Mutating a minibinder against a GNAT family N-acetyltransferase

Our target is a GNAT family N-acetyltransferase from Yersiniaceae: MAQQIVTLTDYPHFADVCAAWAFGQWGSQRGGTLERTRQRFALCSKPSEDFLTLLLIDGERPLGMASLWPSDDHHRMDLSPWLAGVFVHPDHRRQGIAQRLEQAIVSAAQQRSHPVLHLITDHSEGLYAGWGWQTIERRQQYGDEVVVMEKRL

We start from this minibinder: SEEEIEEIAEQAYLQAWLLIQDGEIKDDKALEKFFEKQLKEAQKKFPGNEEELKEIYQQQYKQVKRRL

Predicted starting complex, target first:
Amino acid sequence: MAQQIVTLTDYPHFADVCAAWAFGQWGSQRGGTLERTRQRFALCSKPSEDFLTLLLIDGERPLGMASLWPSDDHHRMDLSPWLAGVFVHPDHRRQGIAQRLEQAIVSAAQQRSHPVLHLITDHSEGLYAGWGWQTIERRQQYGDEVVVMEKRL
Amino acid sequence: SEEEIEEIAEQAYLQAWLLIQDGEIKDDKALEKFFEKQLKEAQKKFPGNEEELKEIYQQQYKQVKRRL
């Protein structure tokens, strides 16, 4: 099969692609740095109970990623773990890739015996609601409304 | 700003995890010292936010401590 979901641990040479995607999508707009973003994916590049990044690849070409992280919202450090860093290459969107990655992260969280998975989003509430996620908090952050959602596993 | 506070706190959080992963922080005492140092440096940069930073770093410490 040309397309498959793999771990960043098995394909660590994609860590900089993941960092570039995440920095471009989120970090550059909030005063973050590329180096800090690379550090997060370095954590995901080694075996870990707490950090996991999955990629969907087509041969050697990465098309999207999603992660399981201990935290993604400093206002809710009481919640862990999180579905985070969901990104699909613009040329490959609306082909079901994000949902495949979400399902794979949910499965990984279940295998690790997590009872609940969380996420935070500023514009994808409806998408995640359609996948069975429920909103548990709404607040203003950086001038935008964000929602925290959960999925019971 | 709120964004700046969040970014400096995120930096400390990720560094803690990296040091644990690399074996450089191995116990609760070492982790506590790491966060105390990071908090002191952050409070120098943002003197109007000392209590807010203390609360954020304490929550980070509690979460990361579970790995140890």
């Amino acid at each position: 099969m040309a397309q498959q979901i793999v771990t960043l641990t098995d394909y660590p040479h994609f860590a900089d692609v993941c960092a570039a995607w995440a920095f471009g999508q989120w970090g550059s707009q909030r005063g973050g740095t590329l180096e800090r973003t690379r550090q997060r994916f370095a954590l995901c590049s080694k075996p870990s109970e707490d950090f996991l990044t999955l990629l969907l690849i087509d041969g050697e070409r990465p098309l999207g990623m999603a992660s399981l992280w201990p935290s993604d919202d400093h206002h809710r450090m009481d919640l862990s773990p999180w579905l985070a860093g969901v990104f699909v290459h613009p040329d490959h969107r609306r082909q079901g890739i994000a949902q495949r990655l979400e399902q794979a992260i949910v499965s990984a969280a279940q295998q690790r015996s997590h009872p609940v998975l969380h996420l935070i989003t500023d514009h994808s509430e409806g998408l995640y609601a359609g996948w069975g996620w429920q909103t548990i908090e709404r607040r203003q952050q950086y001038g935008d409304e964000v929602v925290v959602m959960e999925k019971r596993l | 700003s709120e964004e700046e506070i969040e970014e400096i706190a995120e930096q400390a959080y990720l560094q803690a995890w990296l040091l644990i992963q690399d074996g450089e922080i191995k116990d609760d005492k070492a982790l506590e010292k790491f966060f105390e140092k990071q908090l002191k440096e952050a409070q120098k940069k943002f003197p109007g936010n000392e209590e807010e930073l203390k609360e954020i770093y304490q929550q980070q410490y509690k979460q990361v401590k579970r790995r140890l």

Every structure and binding outcome here is predicted, not measured.

1. Our first mutant pairs E6T with W17V, both in the binder's first helix. Glu6 hydrogen-bonds to the target's His74, His75 and Tyr142, while Trp17 lies against target Leu43, Asp50, Phe51 and Pro70. This variant is predicted to bind worse, so the starting design remains the current lead. Thr6 loses the histidine hydrogen bonds, Val17 reaches only Phe51, and the binder shifts. Valine is probably too small for that patch, though either mutation could be responsible.

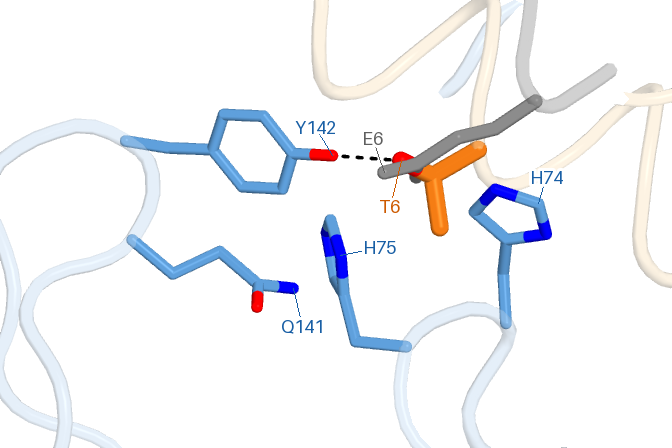
E6T, with the old side chain in gray, the new in orange, and target His74, His75, Gln141 and Tyr142 in blue. Only one of the repeated predictions is pictured each time, with dashes for its possible hydrogen bonds; a bond that most other predictions lack is treated as absent in the text.

2. Next come E6K and E7S. Glu6 bonds to those histidines and the tyrosine, and its neighbor Glu7 touches target Gly31 and forms a salt bridge with target Arg36. The model expects binding to hold, and the lead stays. Lys6 rests against His74 and Ser7 only grazes the target, but the binder sits differently, so the tie need not mean the old contacts are dispensable.

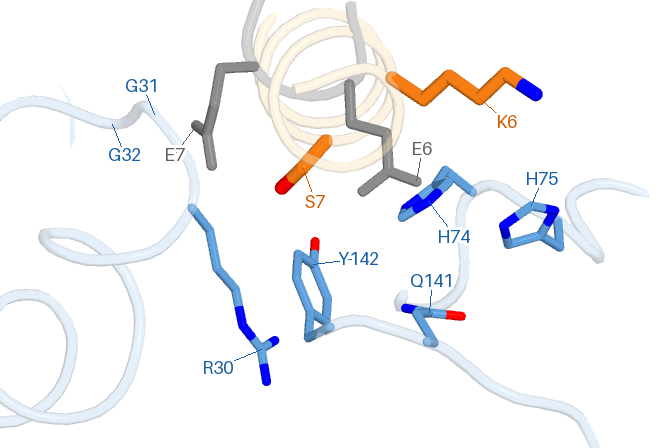
E6K and E7S near target Arg30, Gly31, His74, His75 and Tyr142.

3. Q59K takes us to the binder's third helix, where Gln59 leans on target Met77. Predicted engagement is reduced relative to the current lead. Lys59 still touches Met77, but the binder moves and its Glu7 loses target Arg36. The local contact doesn't explain why.

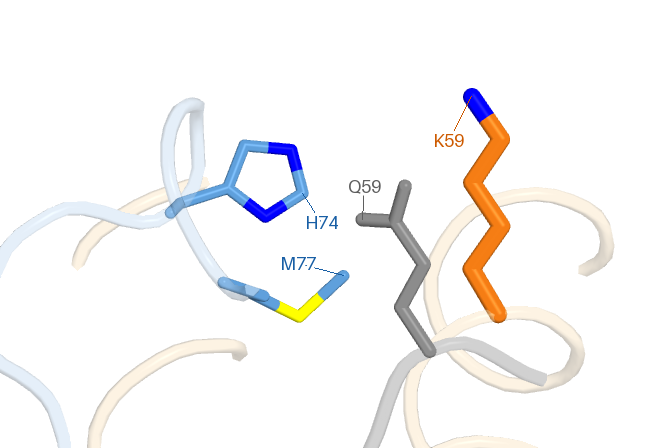
Q59K beside target His74 and Met77.

4. Now we combine E2A with Q59S. Glu2, at the start of the first helix, hydrogen-bonds to target His75, and Gln59 touches target Met77. This mutant is predicted to bind about as well, and is not carried forward. Ala2 makes no lasting contact, while Ser59 still reaches Met77. Apparently neither original side chain is essential.

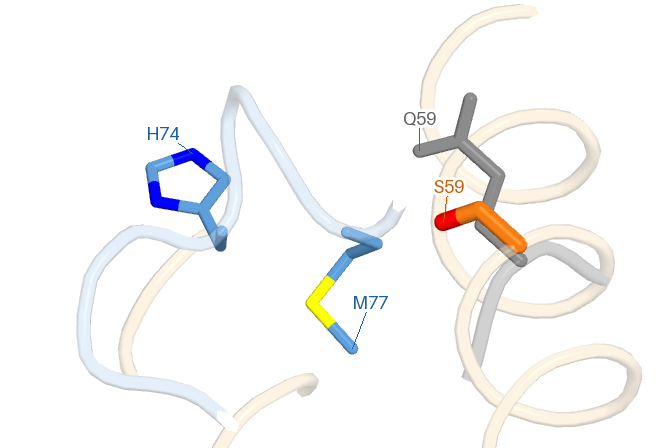
Q59S beside target His74 and Met77.

5. Q21R alters the far end of the first helix, where Gln21 lies against target Leu43 and Lys46 and hydrogen-bonds to the Leu43 backbone. The model expects binding to fall sharply. Arg21 bonds to target Ser48 instead, and the binder shifts, losing contacts as far away as its Glu2. A longer, positive side chain probably fits poorly beside Lys46.

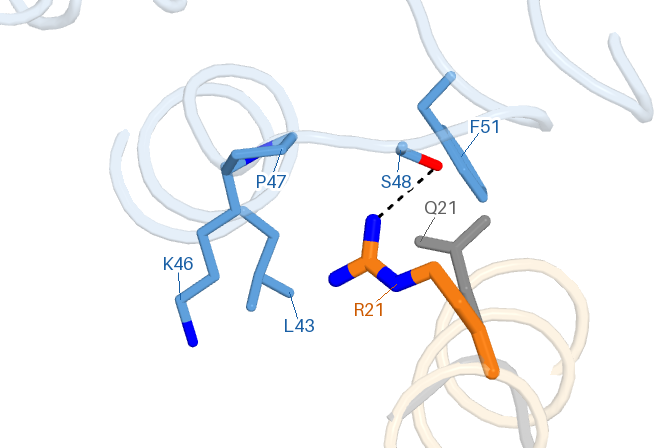
Q21R near target Leu43, Lys46 and Ser48, with the old binder laid onto the new pose.

6. E7N replaces the glutamate that touches target Gly31 and pairs with target Arg36. Computed engagement improves, making this mutant the current lead. Asn7 hydrogen-bonds to Arg36 and to the target backbone at Arg30 and Gly31. Its short amide can both donate and accept hydrogen bonds, which seems to suit this loop better than a charge does.

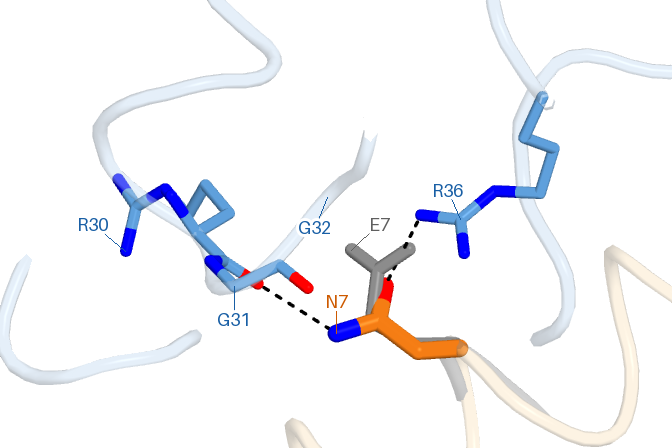
E7N among target Arg30, Gly31, Gly32 and Arg36.

7. With Asn7 in place, we try L14Q and D22E in the first helix. Leu14 rests against target Arg36 and Arg40, and Asp22 forms a salt bridge with target Lys46. The variant is predicted to bind worse. Gln14 keeps only Arg40, and Glu22 finds no stable partner. Leucine may better cover the arginines' hydrocarbon stems, but the lost salt bridge could matter too.

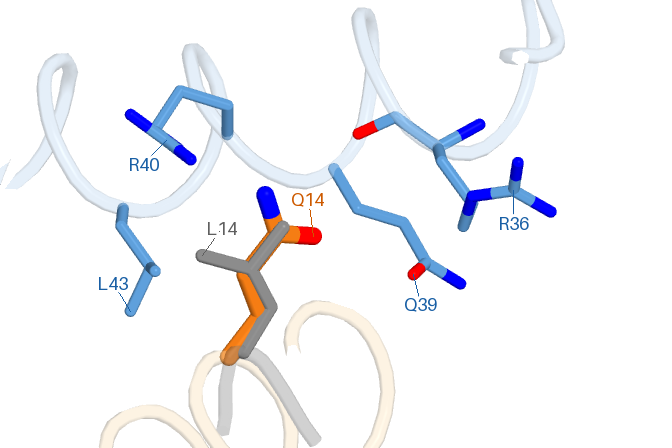
L14Q facing target Arg36, Gln39, Arg40 and Leu43.

8. W17F and L18Q change first-helix neighbors. Trp17 covers the patch around target Phe51, and Leu18 touches target Gln39 and Leu43. Here the model expects a steep fall in binding. Phe17 keeps the tryptophan's partners, but Gln18 only brushes the surface, and binder Gln21 loses Leu43. Thinner nonpolar cover around Leu43 is a plausible cause, though we cannot separate the mutations.

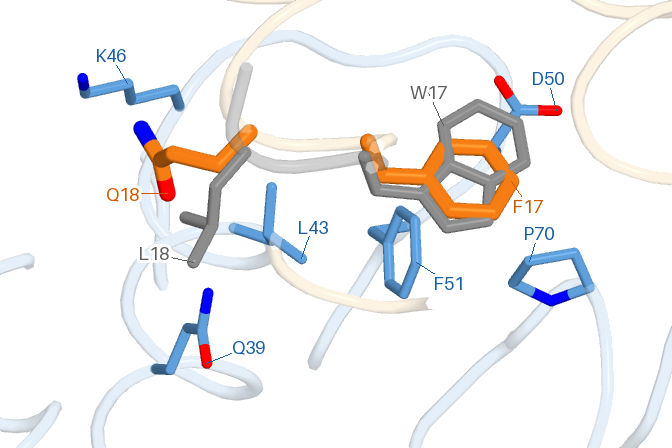
W17F and L18Q with target Gln39, Leu43, Asp50, Phe51 and Pro70.

9. Take E6D with Q15G. Glu6 touches target His74 and bonds to His75 and Tyr142, while Gln15, further along the binder's first helix, hydrogen-bonds to target Gln39. Modelled engagement drops far below the current lead's. Asp6 keeps its hydrogen bonds, but Gly15 loses Gln39, and the shifted binder's Asn7 loses its bonds to target Gly31 and Arg36. Glycine may loosen the helix, although this pair cannot establish that.

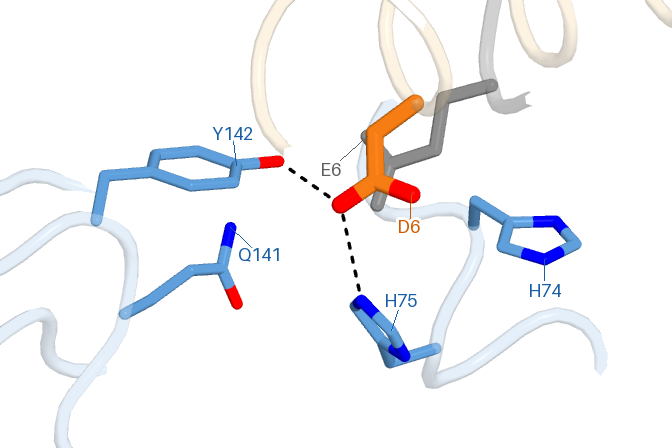
E6D near target His74, His75, Gln141 and Tyr142.

10. E10Q neutralizes Glu10, a first-helix residue that forms salt bridges with target Arg36 and Arg40. This mutant is predicted to bind less well. Gln10 turns to hydrogen-bond with target Ser71, and binder Gln21 loses its backbone bond to target Leu43. Since glutamine is about the size of glutamate, the missing charge is the likely cause.

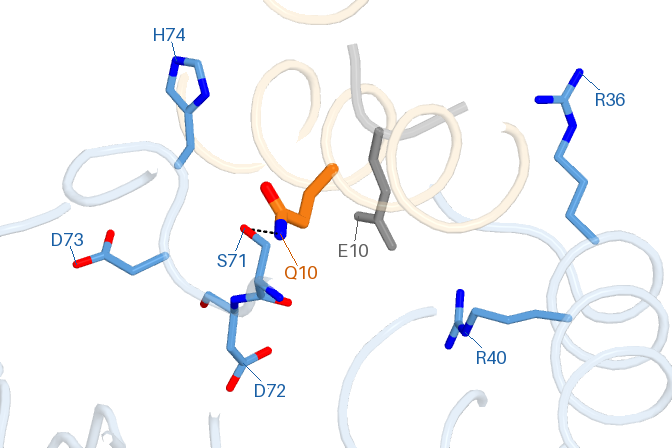
E10Q with target Arg36, Arg40, Ser71 and His74.

11. Now E10Q comes with Q60I. Glu10 pairs with those arginines, and Gln60, in the third helix, touches target Met77. The model expects binding to fall a long way. Gln10 again bonds to target Ser71 and Ile60 keeps Met77, but the binder slides, taking its Leu14 from target Arg36 toward Phe51 and Pro70. E10Q alone costs less, so isoleucine appears to add to the damage.

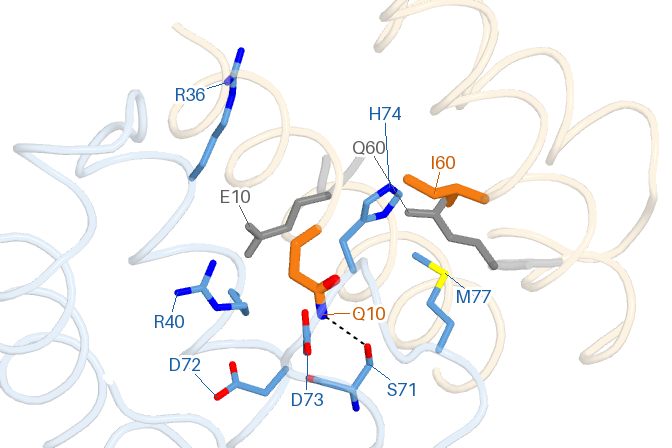
E10Q and Q60I with target Arg36, Arg40, Ser71, Asp72 and Met77.

12. E6Q and E10A remove the acid that bonds to target His75 and Tyr142 and the acid that pairs with target Arg36 and Arg40. Predicted engagement is greatly reduced. The model cannot place this binder reliably, so we have no new contacts to read. Losing negative charge opposite the arginines plausibly contributes.

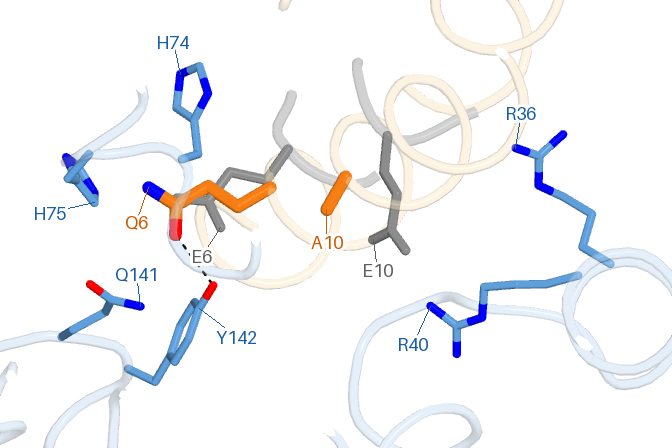
E6Q and E10A with target Arg36, Arg40, His74, His75 and Tyr142.

13. L18M replaces the leucine lying against target Gln39 and Leu43. The variant is predicted to bind far worse. Met18 keeps Leu43 but trades Gln39 for target Phe51, and the binder moves, breaking the bonds from its Asn7 to target Gly31 and Arg36. Being nonpolar seems insufficient here, and the longer, unbranched chain may pull the helix out of position.

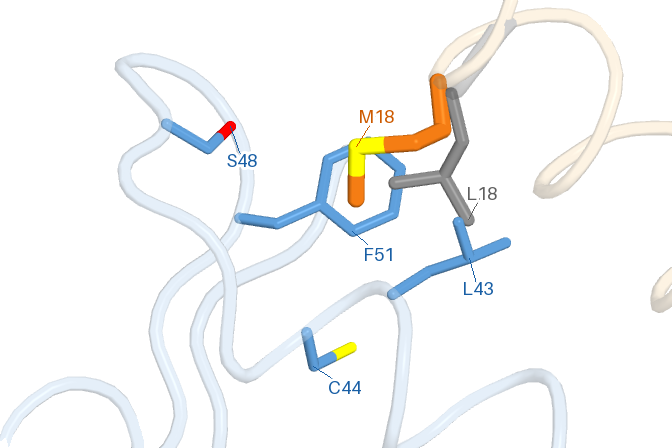
L18M near target Leu43, Cys44, Ser48 and Phe51, with the old binder laid onto the new pose.

14. E6D and E10D shorten both acids. Glu6 contacts target His74, His75 and Tyr142, and Glu10 pairs with target Arg36 and Arg40. The model expects binding to rise, and both mutations join Asn7 in the current lead. Asp6 bonds to His75 and Tyr142, while Asp10 keeps the salt bridges and adds a hydrogen bond to His74, which binder Tyr13 and Gln60 now also reach. Shorter acids may let the helix settle closer. Neither earns sole credit, but Q15G now looks the likelier culprit in the ninth mutant.

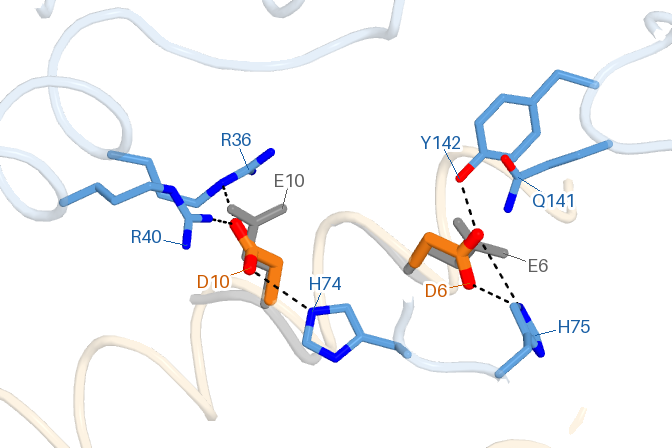
E6D and E10D with target Arg36, Arg40, His74, His75 and Tyr142.

15. Next are E3M and E32K. Glu3, early in the first helix, lies against target Arg30 and Tyr142, while Glu32, in the binder's second helix, has no regular target partner. Computed engagement falls well below the current lead's, a large loss. Met3 keeps the same neighbors and Lys32 stays uninvolved, yet the binder shifts and its Asn7 loses its bonds to target Gly31 and Arg36. Both mutations make the binder less negative, so either could contribute.

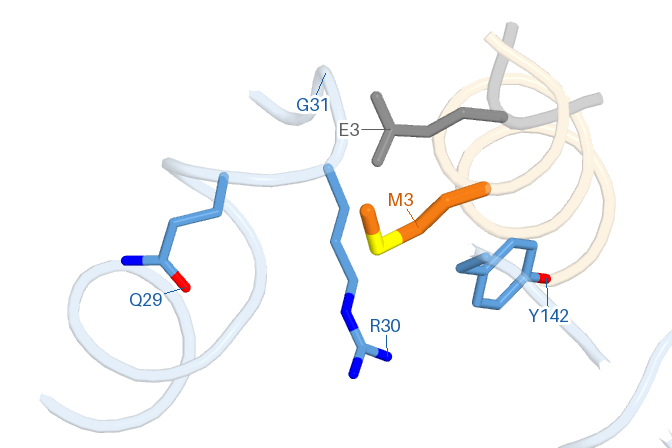
E3M near target Gln29, Arg30, Gly31 and Tyr142.

16. Here is E3M alone, again replacing the glutamate beside target Arg30 and Tyr142. This mutant is predicted to bind far worse, so the loss does not require E32K. Met3 touches both residues, but the pose moves and binder Asn7 loses the same bonds. A negative charge near Arg30 probably helps position this end of the helix.

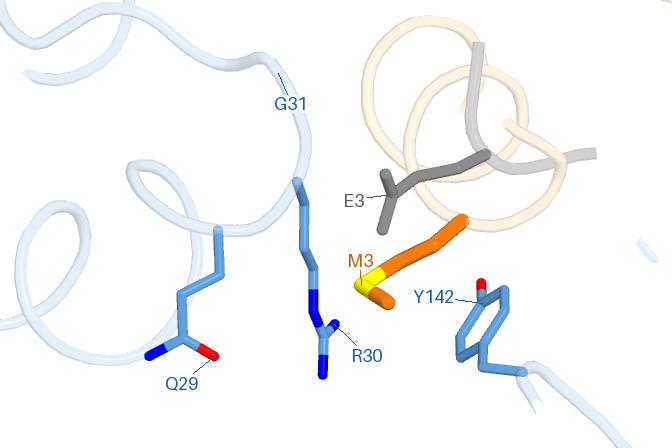
E3M on its own, near target Gln29, Arg30, Gly31 and Tyr142.

17. E3M now comes with I8F. Glu3 touches target Arg30 and Tyr142, whereas Ile8, in the same binder helix, makes no consistent target contact. The model expects binding to fall steeply. Met3 keeps its neighbors and Phe8 reaches target Arg36, but the binder shifts and its Asn7 loses that arginine. The added aromatic contact apparently cannot make up for E3M.

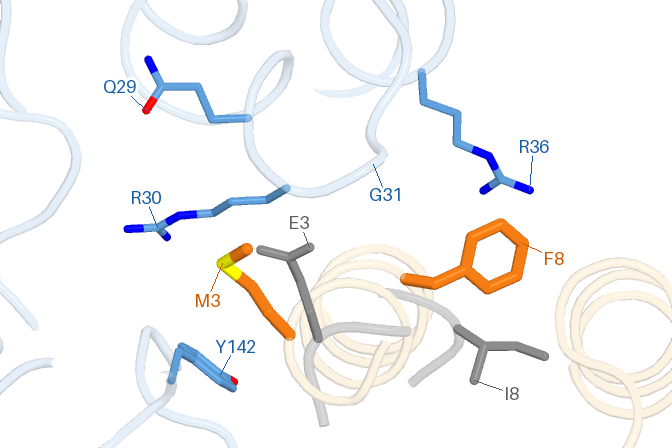
E3M and I8F with target Arg30, Gly31, Arg36 and Tyr142.

18. Consider L18I with Q59G. Leu18 rests against target Gln39 and Leu43, and Gln59 against target Met77. Predicted engagement improves, and this mutant becomes the current lead. Ile18 and Gly59 only skim those partners, binder Trp17 loses Leu43, and binder Gln63 regains a hydrogen bond to the Met77 backbone. Less protruding side chains might ease the fit, but the contacts don't clearly explain the gain, and neither mutation is tested alone.

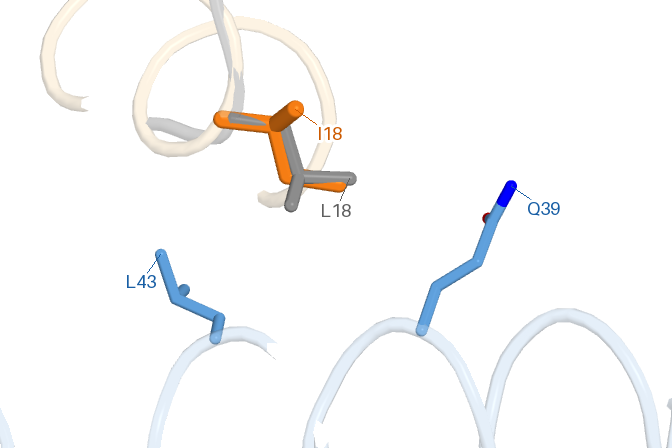
L18I beside target Gln39 and Leu43.

That mutant is the best overall. It carries E6D, E7N, E10D, L18I and Q59G, has a confidently modelled interface, and is predicted to bind far better than the starting design. Its sequence is: SEEEIDNIADQAYLQAWILIQDGEIKDDKALEKFFEKQLKEAQKKFPGNEEELKEIYQGQYKQVKRRL

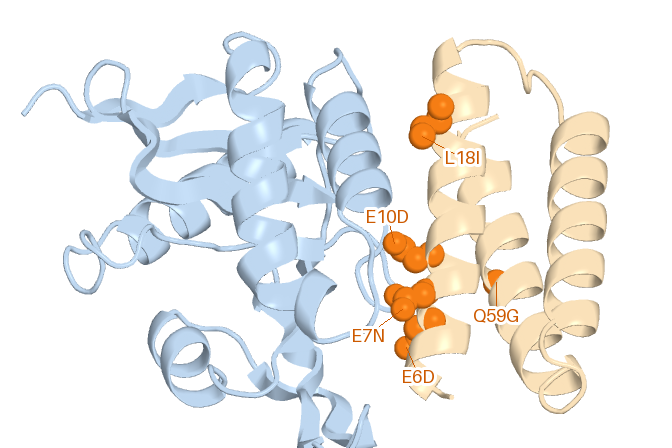
The final complex, with the target in pale blue, the binder in pale orange, and side chains that differ from the start as orange spheres.

So what does this target want? The predictions favor a first helix with an acidic, polar beginning. That means glutamate at position 3 beside target Arg30, and asparagine at 7 bonding to target Arg36 and the nearby loop backbone. It also means aspartates together at 6 and 10, the former reaching target His75 and Tyr142, the latter target Arg36, Arg40 and His74.

Further along, the predictions favor glutamine at 21 for the backbone of target Leu43, and a branched, nonpolar residue at 18. On the evidence of paired mutations, they also favor keeping binder Leu14 against the arginines, Gln15 by target Gln39, and the broad ring of Trp17 over target Phe51 and Pro70. The binder's third helix adds polar support, with Gln60 bonding to target His74, Gln63 to the target backbone at Pro70 and Met77, and Arg67 pairing with target Glu49 and Asp50. Position 59 can be small.

The predictions argue against removing the charge at 3 or 10, and against methionine at 18, arginine at 21, lysine at 59, and probably glycine at 15 and isoleucine at 60. Several of these keep or gain a local contact while the whole binder slips, so the favored side chain is generally one that fits its own spot and leaves the rest of the interface seated.